The target was a C_GCAxxG_C_C family protein, or possibly one domain of it: MSTISQKLYDTAFKYEENNGGCCQCVLGSVKTNLGNISDNLFQAATAMAGGVAASGNTCGACTGAILALGAFKGRDWENFSTSEGNDIKNEMTMVSRKILERFENEFGSFKCSEIQEKLLGKSYKMYVPEEKAAFLEAGGHGPDGCTRVVALAAKWVGEILEEEGLMK

The starting binder was a nanobody, numbered here sequentially along its chain: QVQLVESGGGLVQAGGSLRLSCAASRSNFTINSMGWYRQAPGKQRELVADIFRDGITLYADSVKGRFTIARDNAKNTAYLQMNSLKPEDTAVYYCNALVKRKEQELLWGQGTQVTVSS

This is the structural model for those sequences.
């Protein structure tokens, strides 16, 4: 087991527990432990929470993990229109599917609403204040809620970066 | 090669204080984080405190308000001030540092025994 990956887990766990914002907590763990996450990327991830602007769609921890991988290898602006850029896009798409596989294996889904149902017994409309309050009361940011989801996603980023030789 | 030099452990009575130090050897490494984990007999190693290059700190709930981590970047040294110590703080405390030269590397110290008697 990678000790860097466990450190990413521990950091992301604390960030989610203290702050919320699943996408930003995965990115933040990578940012503070490994670097390569710009301030602008972190800021841009704000509204990925609650499954893409609180819509219950793709889990913020999942999108945060994929964005983190892309920060280590991805198609840059100079290669937006080149064959080299297209090759990187295809490669990193396949690498990033490993995050989806981890989510499917662990939670049966990568959708925020479906994961909430599995962990908490129901899904919550996170854009509705009283539903968000109920989510928190049900343990949404407790040790077995989304906090664990975020921490695992950050750990998986570390493991995949090592596996792909991108931990640089 | 970066090495971590730890100091400051020992035996103290409950309610007392100790200060741990962890110094990284000079190198052309970037030190992203420094911190401590601890391991009590029969228990898993757990996070105690971390401090990152930008000054952000994290603490385990069990030590928050009692322990303070600080970092002197000029000396590549972290300090853990441990106040109001309790018998349940008894453990081996392992300094760690996440460094980067060519690749990311997580370094560990040899561990420092902290024993808190009642």
């Amino acid at each position: 087991m990678s000790t860097i990956s466990q450190k990413l887990y521990d950091t992301a766990f604390k960030y989610e527990e203290n702050n919320g914002g699943c996408c930003q907590c995965v990115l933040g763990s990578v940012k503070t432990n490994l670097g390569n996450i710009s301030d602008n990327l972190f800021q841009a991830a704000t509204a990925m929470a609650g499954g893409v602007a609180a819509s219950g769609n793709t889990c913020g921890a999942c999108t945060g993990a994929i964005l983190a991988l892309g920060a280590f290898k991805g198609r840059d602006w100079e290669n937006f229109s080149t064959s080299e850029g297209n090759d990187i896009k295809n490669e990193m798409t396949m690498v990033s599917r490993k995050i989806l596989e981890r989510f499917e294996n662990e939670f049966g889904s990568f959708k925020c609403s479906e994961i909430q149902e599995k962990l908490l017994g129901k899904s919550y409309k996170m854009y509705v204040p009283e539903e968000k309050a109920a989510f928190l009361e049900a343990g949404g940011h407790g040790p077995d809620g989304c906090t664990r989801v975020v921490a695992l996603a950050a750990k998986w980023v570390g493991e995949i970066l090592e596996e792909e030789g991108l931990m640089k | 090669q970066v090495q971590l030099v730890e100091s400051g452990g020992g035996l103290v009575q409950a309610g007392g204080s100790l200060r741990l130090s962890c110094a990284a050897s000079r190198s052309n490494f970037t030190i992203n984080s420094m911190g401590w984990y601890r391991q009590a007999p029969g228990k898993q190693r757990e996070l105690v405190a971390d401090i990152f290059r930008d000054g952000i700190t994290l603490y385990a709930d069990s030590v928050k308000g009692r322990f303070t981590i600080a970092r002197d970047n000029a000396k590549n040294t972290a300090y853990l001030q441990m106040n109001s110590l309790k018998p349940e703080d008894t453990a081996v405390y392992y300094c760690n540092a996440l460094v980067k030269r060519k690749e990311q590397e997580l370094l560990w110290g040899q561990g420092t025994q902290v024993t808190v008697s009642s």

The site comprised two largely helical stretches of the target, Thr3 to Asn18 and Thr32 to Asn36, together with its terminal Met167 and Lys168. The binder initially formed salt bridges from Asp50 to target Lys7 and from Asp61 to target Lys14, while its Tyr37 hydrogen-bonded to target Asp10. All structures and binding effects described here were computed, and none was measured.

## Design 1: N96W

All told, the N96W variant was predicted to bind much more weakly than the starting design. In CDR3, the binder's Asn96 had only grazed target Lys7. Tryptophan packed against that lysine, but binder Leu106 lost its own contact with it, suggesting that the bulky ring crowded an already occupied spot.

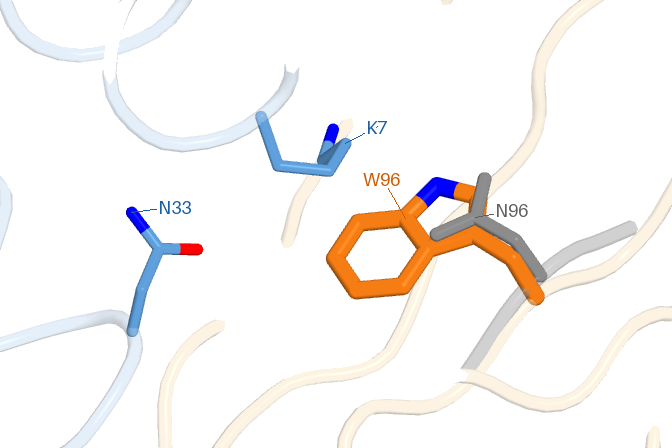
N96W beside target Lys7 and Asn33, with the old side chain gray, the new one orange and target residues blue. Each close-up shows one of several predicted models, with close polar atoms joined by dashes; a bond that most other predictions lack is treated as absent in the text.

## Design 2: I56R

The modelled interface of I56R was far poorer than that of the current lead, still the starting design. Ile56 in CDR2 had brushed target Tyr15 and Thr32, whereas arginine found no stable partner. Binder Phe52 and Lys100 also stopped packing on target Thr11 and Lys168, respectively. A long, charged side chain seemed ill suited to these uncharged neighbours.

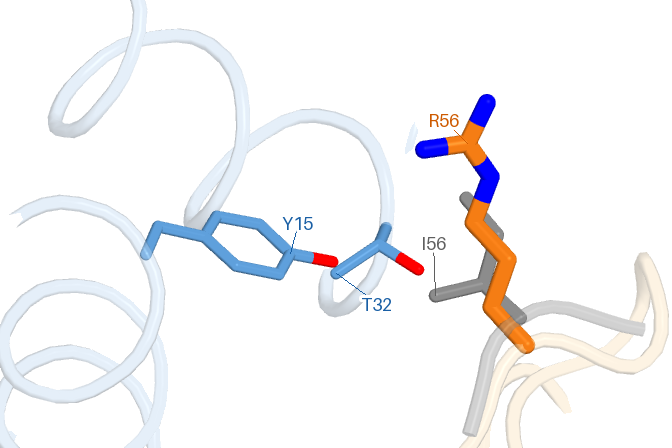
I56R with target Tyr15 and Thr32.

## Design 3: F52W

Compared with the current lead, F52W was predicted to reduce affinity sharply. Phe52 in CDR2 had rested on target Thr11 and Thr32. Tryptophan packed on Lys7, Asp10 and Thr32 and hydrogen-bonded to Asn33, but the binder shifted, separating its Tyr37 from target Asp10 and its Leu58 from target Thr11. The larger ring probably could not fit the original arrangement.

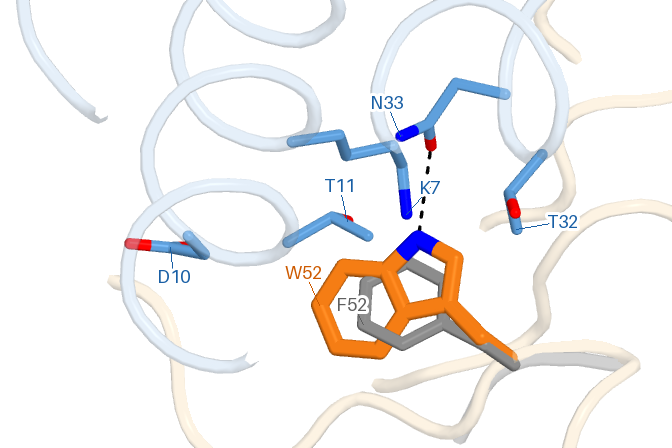
F52W with target Lys7, Asp10, Thr11, Thr32 and Asn33, the old binder overlaid on the new pose.

## Design 4: Y59V

For the Y59V variant, computed affinity declined steeply. Tyr59 in CDR2 had hydrogen-bonded through its backbone to target Lys14. Valine kept no lasting contact, and binder Thr57 bonded to that lysine instead. Despite some new packing nearby, binder Tyr37 lost target Asp10 and binder Phe52 lost target Thr11. The tyrosine may have helped position the surrounding backbone.

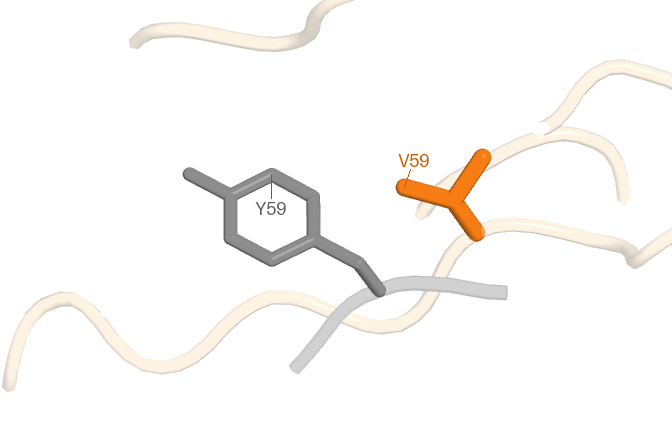
Y59V, with no target residue near enough to be drawn.

## Design 5: E103T

Overall, E103T was expected to bind far more weakly than the current lead. Glu103 in CDR3 had lightly touched target Met167 and Lys168. Threonine packed on Lys168, and binder Leu98 gained contact with target Lys7. These gains did not explain the result, although removing a negative charge near a lysine may have mattered.

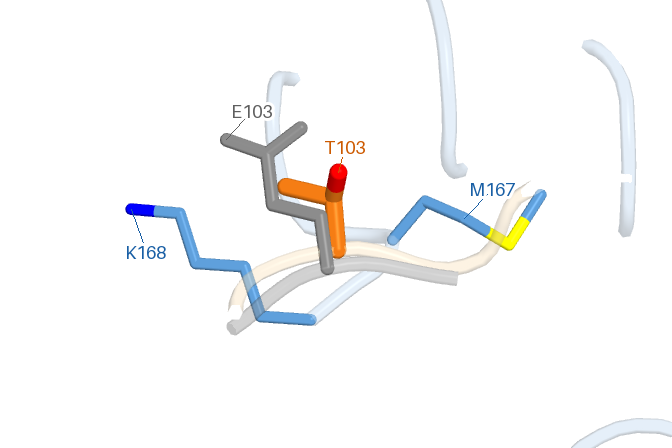
E103T with target Met167 and Lys168.

## Design 6: Y59I

The predicted interface of Y59I fell well short of the current lead's. The backbone hydrogen bond from binder position 59 to target Lys14 gave way to a glancing contact, and binder Tyr37 stopped packing on target Asp10. Isoleucine, like valine, branches close to the backbone, and both may have disturbed the geometry this bond needed.

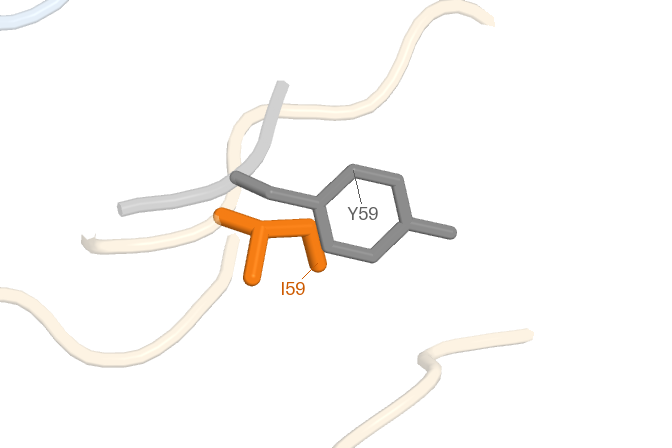
Y59I, with no target residue within drawing range.

## Design 7: L106Y

Relative to the current lead, L106Y was predicted to weaken binding greatly. Leu106 in CDR3 had nestled against target Thr3, Ile4 and Lys7. With tyrosine, the complex could not be modelled reliably, so its contacts were unknown. A longer, rigid ring may have been too much for this patch.

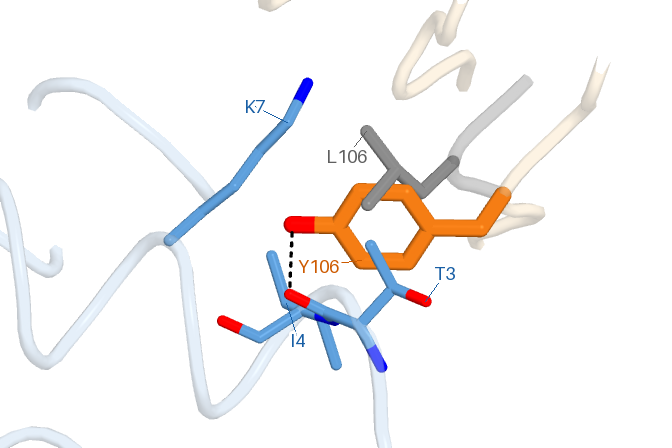
L106Y with target Thr3, Ile4 and Lys7.

## Design 8: F52M

With F52M, modelled affinity dropped heavily. Where binder Phe52 had packed on target Thr11 and Thr32, methionine only skimmed those residues and Asn33. Although new contacts formed elsewhere, binder Tyr37 again lost target Asp10, and binder Leu58 lost target Tyr15. As with tryptophan, disruption of these neighbouring contacts may have been the main cost.

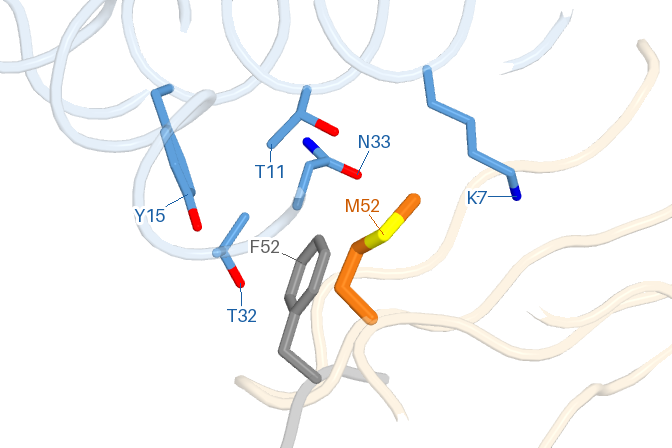
F52M with target Lys7, Thr11, Tyr15, Thr32 and Asn33.

## Design 9: Q104Y

On balance, Q104Y was predicted to bind more strongly, and it became the current lead. Gln104 in CDR3 had hydrogen-bonded to the backbone of target Leu34 and packed on Leu34 and Met167. Tyrosine preserved all this and added Lys168. Elsewhere, binder Leu98 gained packing on target Lys7, while binder Asn32 stopped packing on target Asn33. The ring plausibly covered more nonpolar surface while its hydroxyl supplied the hydrogen bond.

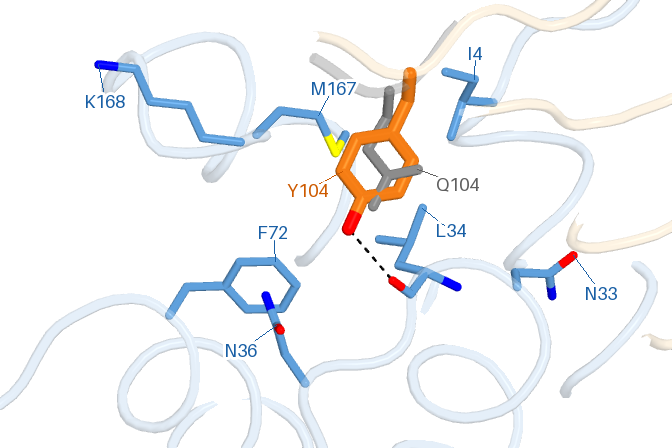
Q104Y with target Ile4, Asn33, Leu34, Asn36, Phe72, Met167 and Lys168.

## Design 10: S33T

The computed interface of S33T was much worse than that of the current lead, which now carried Q104Y. Ser33 in CDR1 had hydrogen-bonded to target Lys7. Threonine merely packed there, bonding instead to target Asn33 and the Thr32 backbone. Binder Tyr37, Tyr59 and Leu98 each lost a contact, suggesting that even one extra methyl group unsettled the fit.

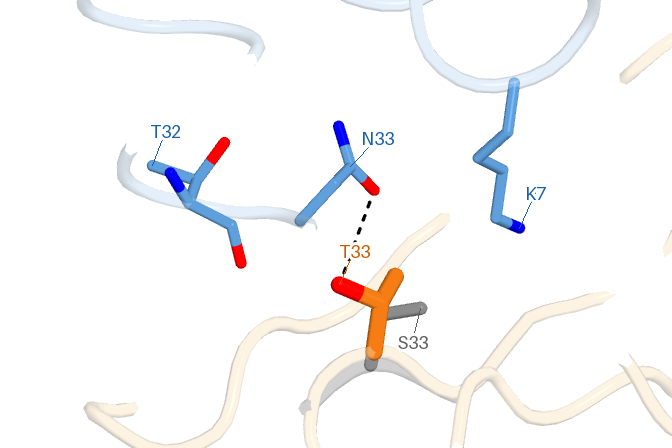
S33T with target Lys7, Thr32 and Asn33.

## Design 11: Y104N

Set against the current lead, Y104N was expected to lower affinity substantially. In place of the binder's tyrosine, asparagine still packed on target Leu34 and bonded to the Met167 backbone. However, it gave up the Leu34 hydrogen bond and the packing on Met167 and Lys168. Shorter than either glutamine or tyrosine, it probably lacked the necessary reach.

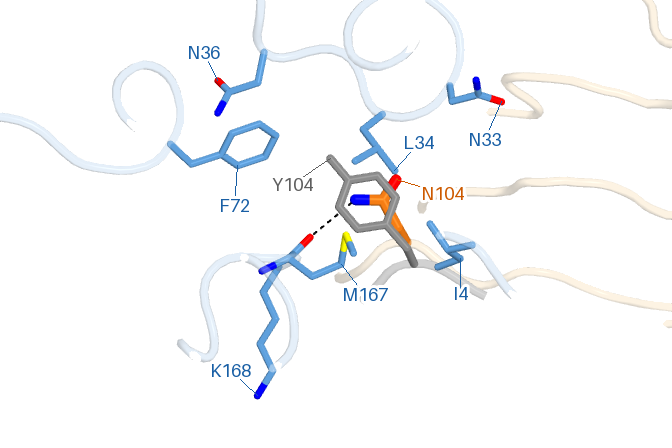
Y104N with target Ile4, Asn33, Leu34, Asn36, Phe72, Met167 and Lys168.

## Design 12: F52K

For the F52K variant, predicted affinity held roughly steady, and the current lead was retained. Binder Phe52 had been packing on target Thr11, Thr32 and Asn33. Lysine packed on both threonines and hydrogen-bonded to Thr11 and Asn33, apparently compensating for the ring. Unlike tryptophan and methionine, it left the bond between binder Tyr37 and target Asp10 intact.

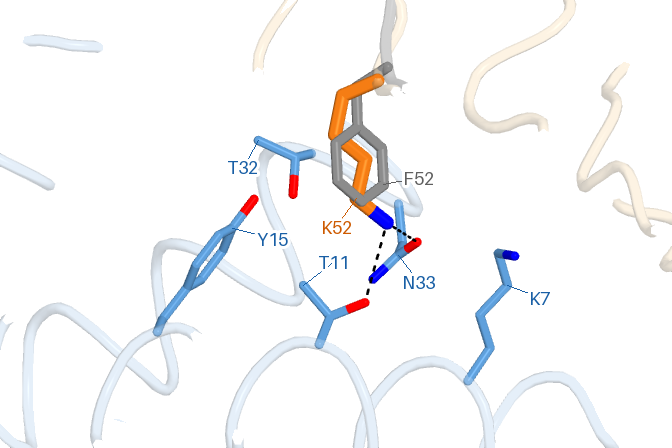
F52K with target Lys7, Thr11, Tyr15, Thr32 and Asn33.

## Design 13: L98W

All told, L98W was predicted to bind far less well than the current lead. Leu98 in CDR3 had sat against target Ile4, Lys7 and Asn33. Tryptophan yielded no trustworthy binding arrangement, so overcrowding between the two helical stretches was only a possible explanation.

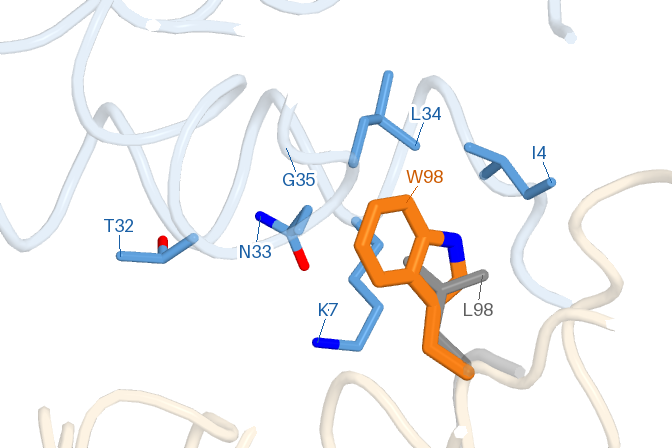
L98W overlaid on the earlier design's pose, with target Ile4, Lys7, Thr32, Asn33, Leu34 and Gly35.

## Design 14: K100R

The modelled interface of K100R was about equal to that of the current lead, and the change was not kept. At this CDR3 position, lysine and arginine each hydrogen-bonded to the backbone of target Lys168. Either long, positively charged donor seemed adequate.

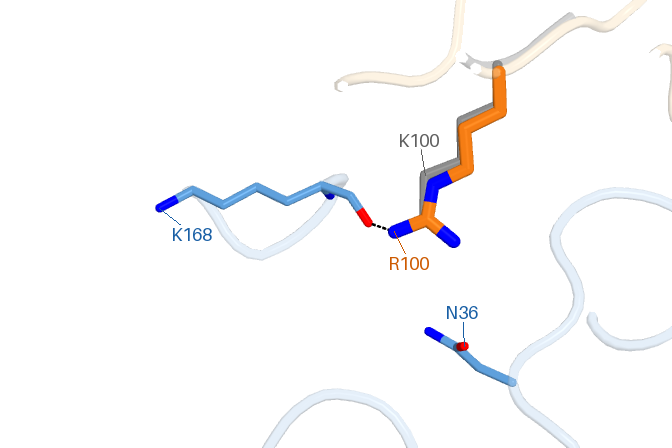
K100R with target Asn36 and Lys168.

## Design 15: F52A

Compared with the current lead, F52A was predicted to enhance affinity, and it was carried forward. Of phenylalanine's target partners, Thr11, Thr32 and Asn33, alanine kept only Thr32. Yet binder Asn32 now packed on target Asn33, and binder Ser33 gained a hydrogen bond to that residue and a backbone-to-backbone bond with target Thr32. Removing the ring probably let CDR1 settle closer, outweighing binder Leu98's lost packing on target Ile4 and Lys7.

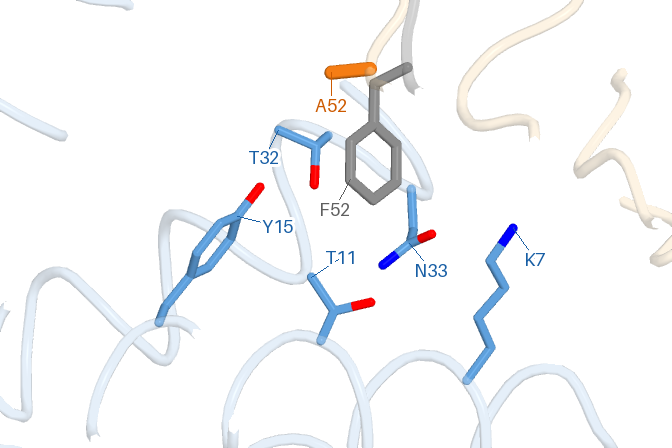
F52A with target Lys7, Thr11, Tyr15, Thr32 and Asn33.

## What the target favored

The best design overall combined F52A/Q104Y: QVQLVESGGGLVQAGGSLRLSCAASRSNFTINSMGWYRQAPGKQRELVADIARDGITLYADSVKGRFTIARDNAKNTAYLQMNSLKPEDTAVYYCNALVKRKEYELLWGQGTQVTVSS

It was predicted to bind far better than the starting design, with a confidently modelled interface.

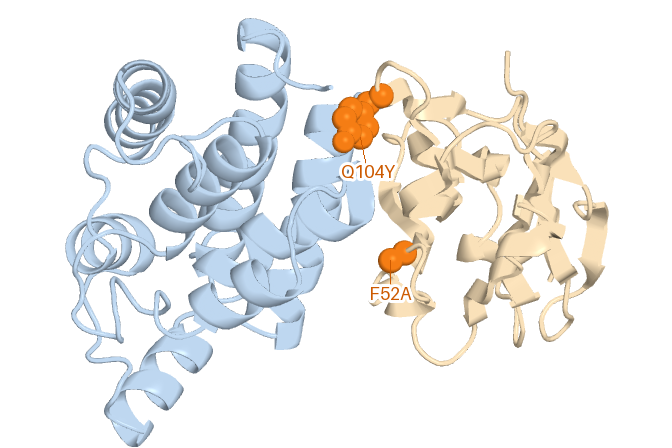
The whole final complex, with the target pale blue, the binder pale orange and the changed side chains as orange spheres.

The predictions favored a polar core: binder Ser33, Asp50 and Asn96 around target Lys7, binder Tyr37 on target Asp10, and binder Asp61 and the Tyr59 backbone on target Lys14. Binder Leu58, Leu98 and Leu106 supplied the surrounding packing. Position 104 did best with a long aromatic side chain able to hydrogen-bond, its tyrosine ultimately lying against target Leu34, Phe72 and Met167. Position 52 did best with a small alanine, though the tolerance of lysine suggested that size was not the whole story. Position 100 accepted lysine or arginine.

The predictions argued against bulky aromatics at binder positions 96, 98 and 106, tryptophan or methionine at 52, and branching next to the backbone at 33 and 59. Arginine at 56, threonine at 103 and asparagine at 104 also fared poorly. Above all, they favored preserving the existing network, since a new local contact seldom made up for loosening binder Tyr37's hold on target Asp10.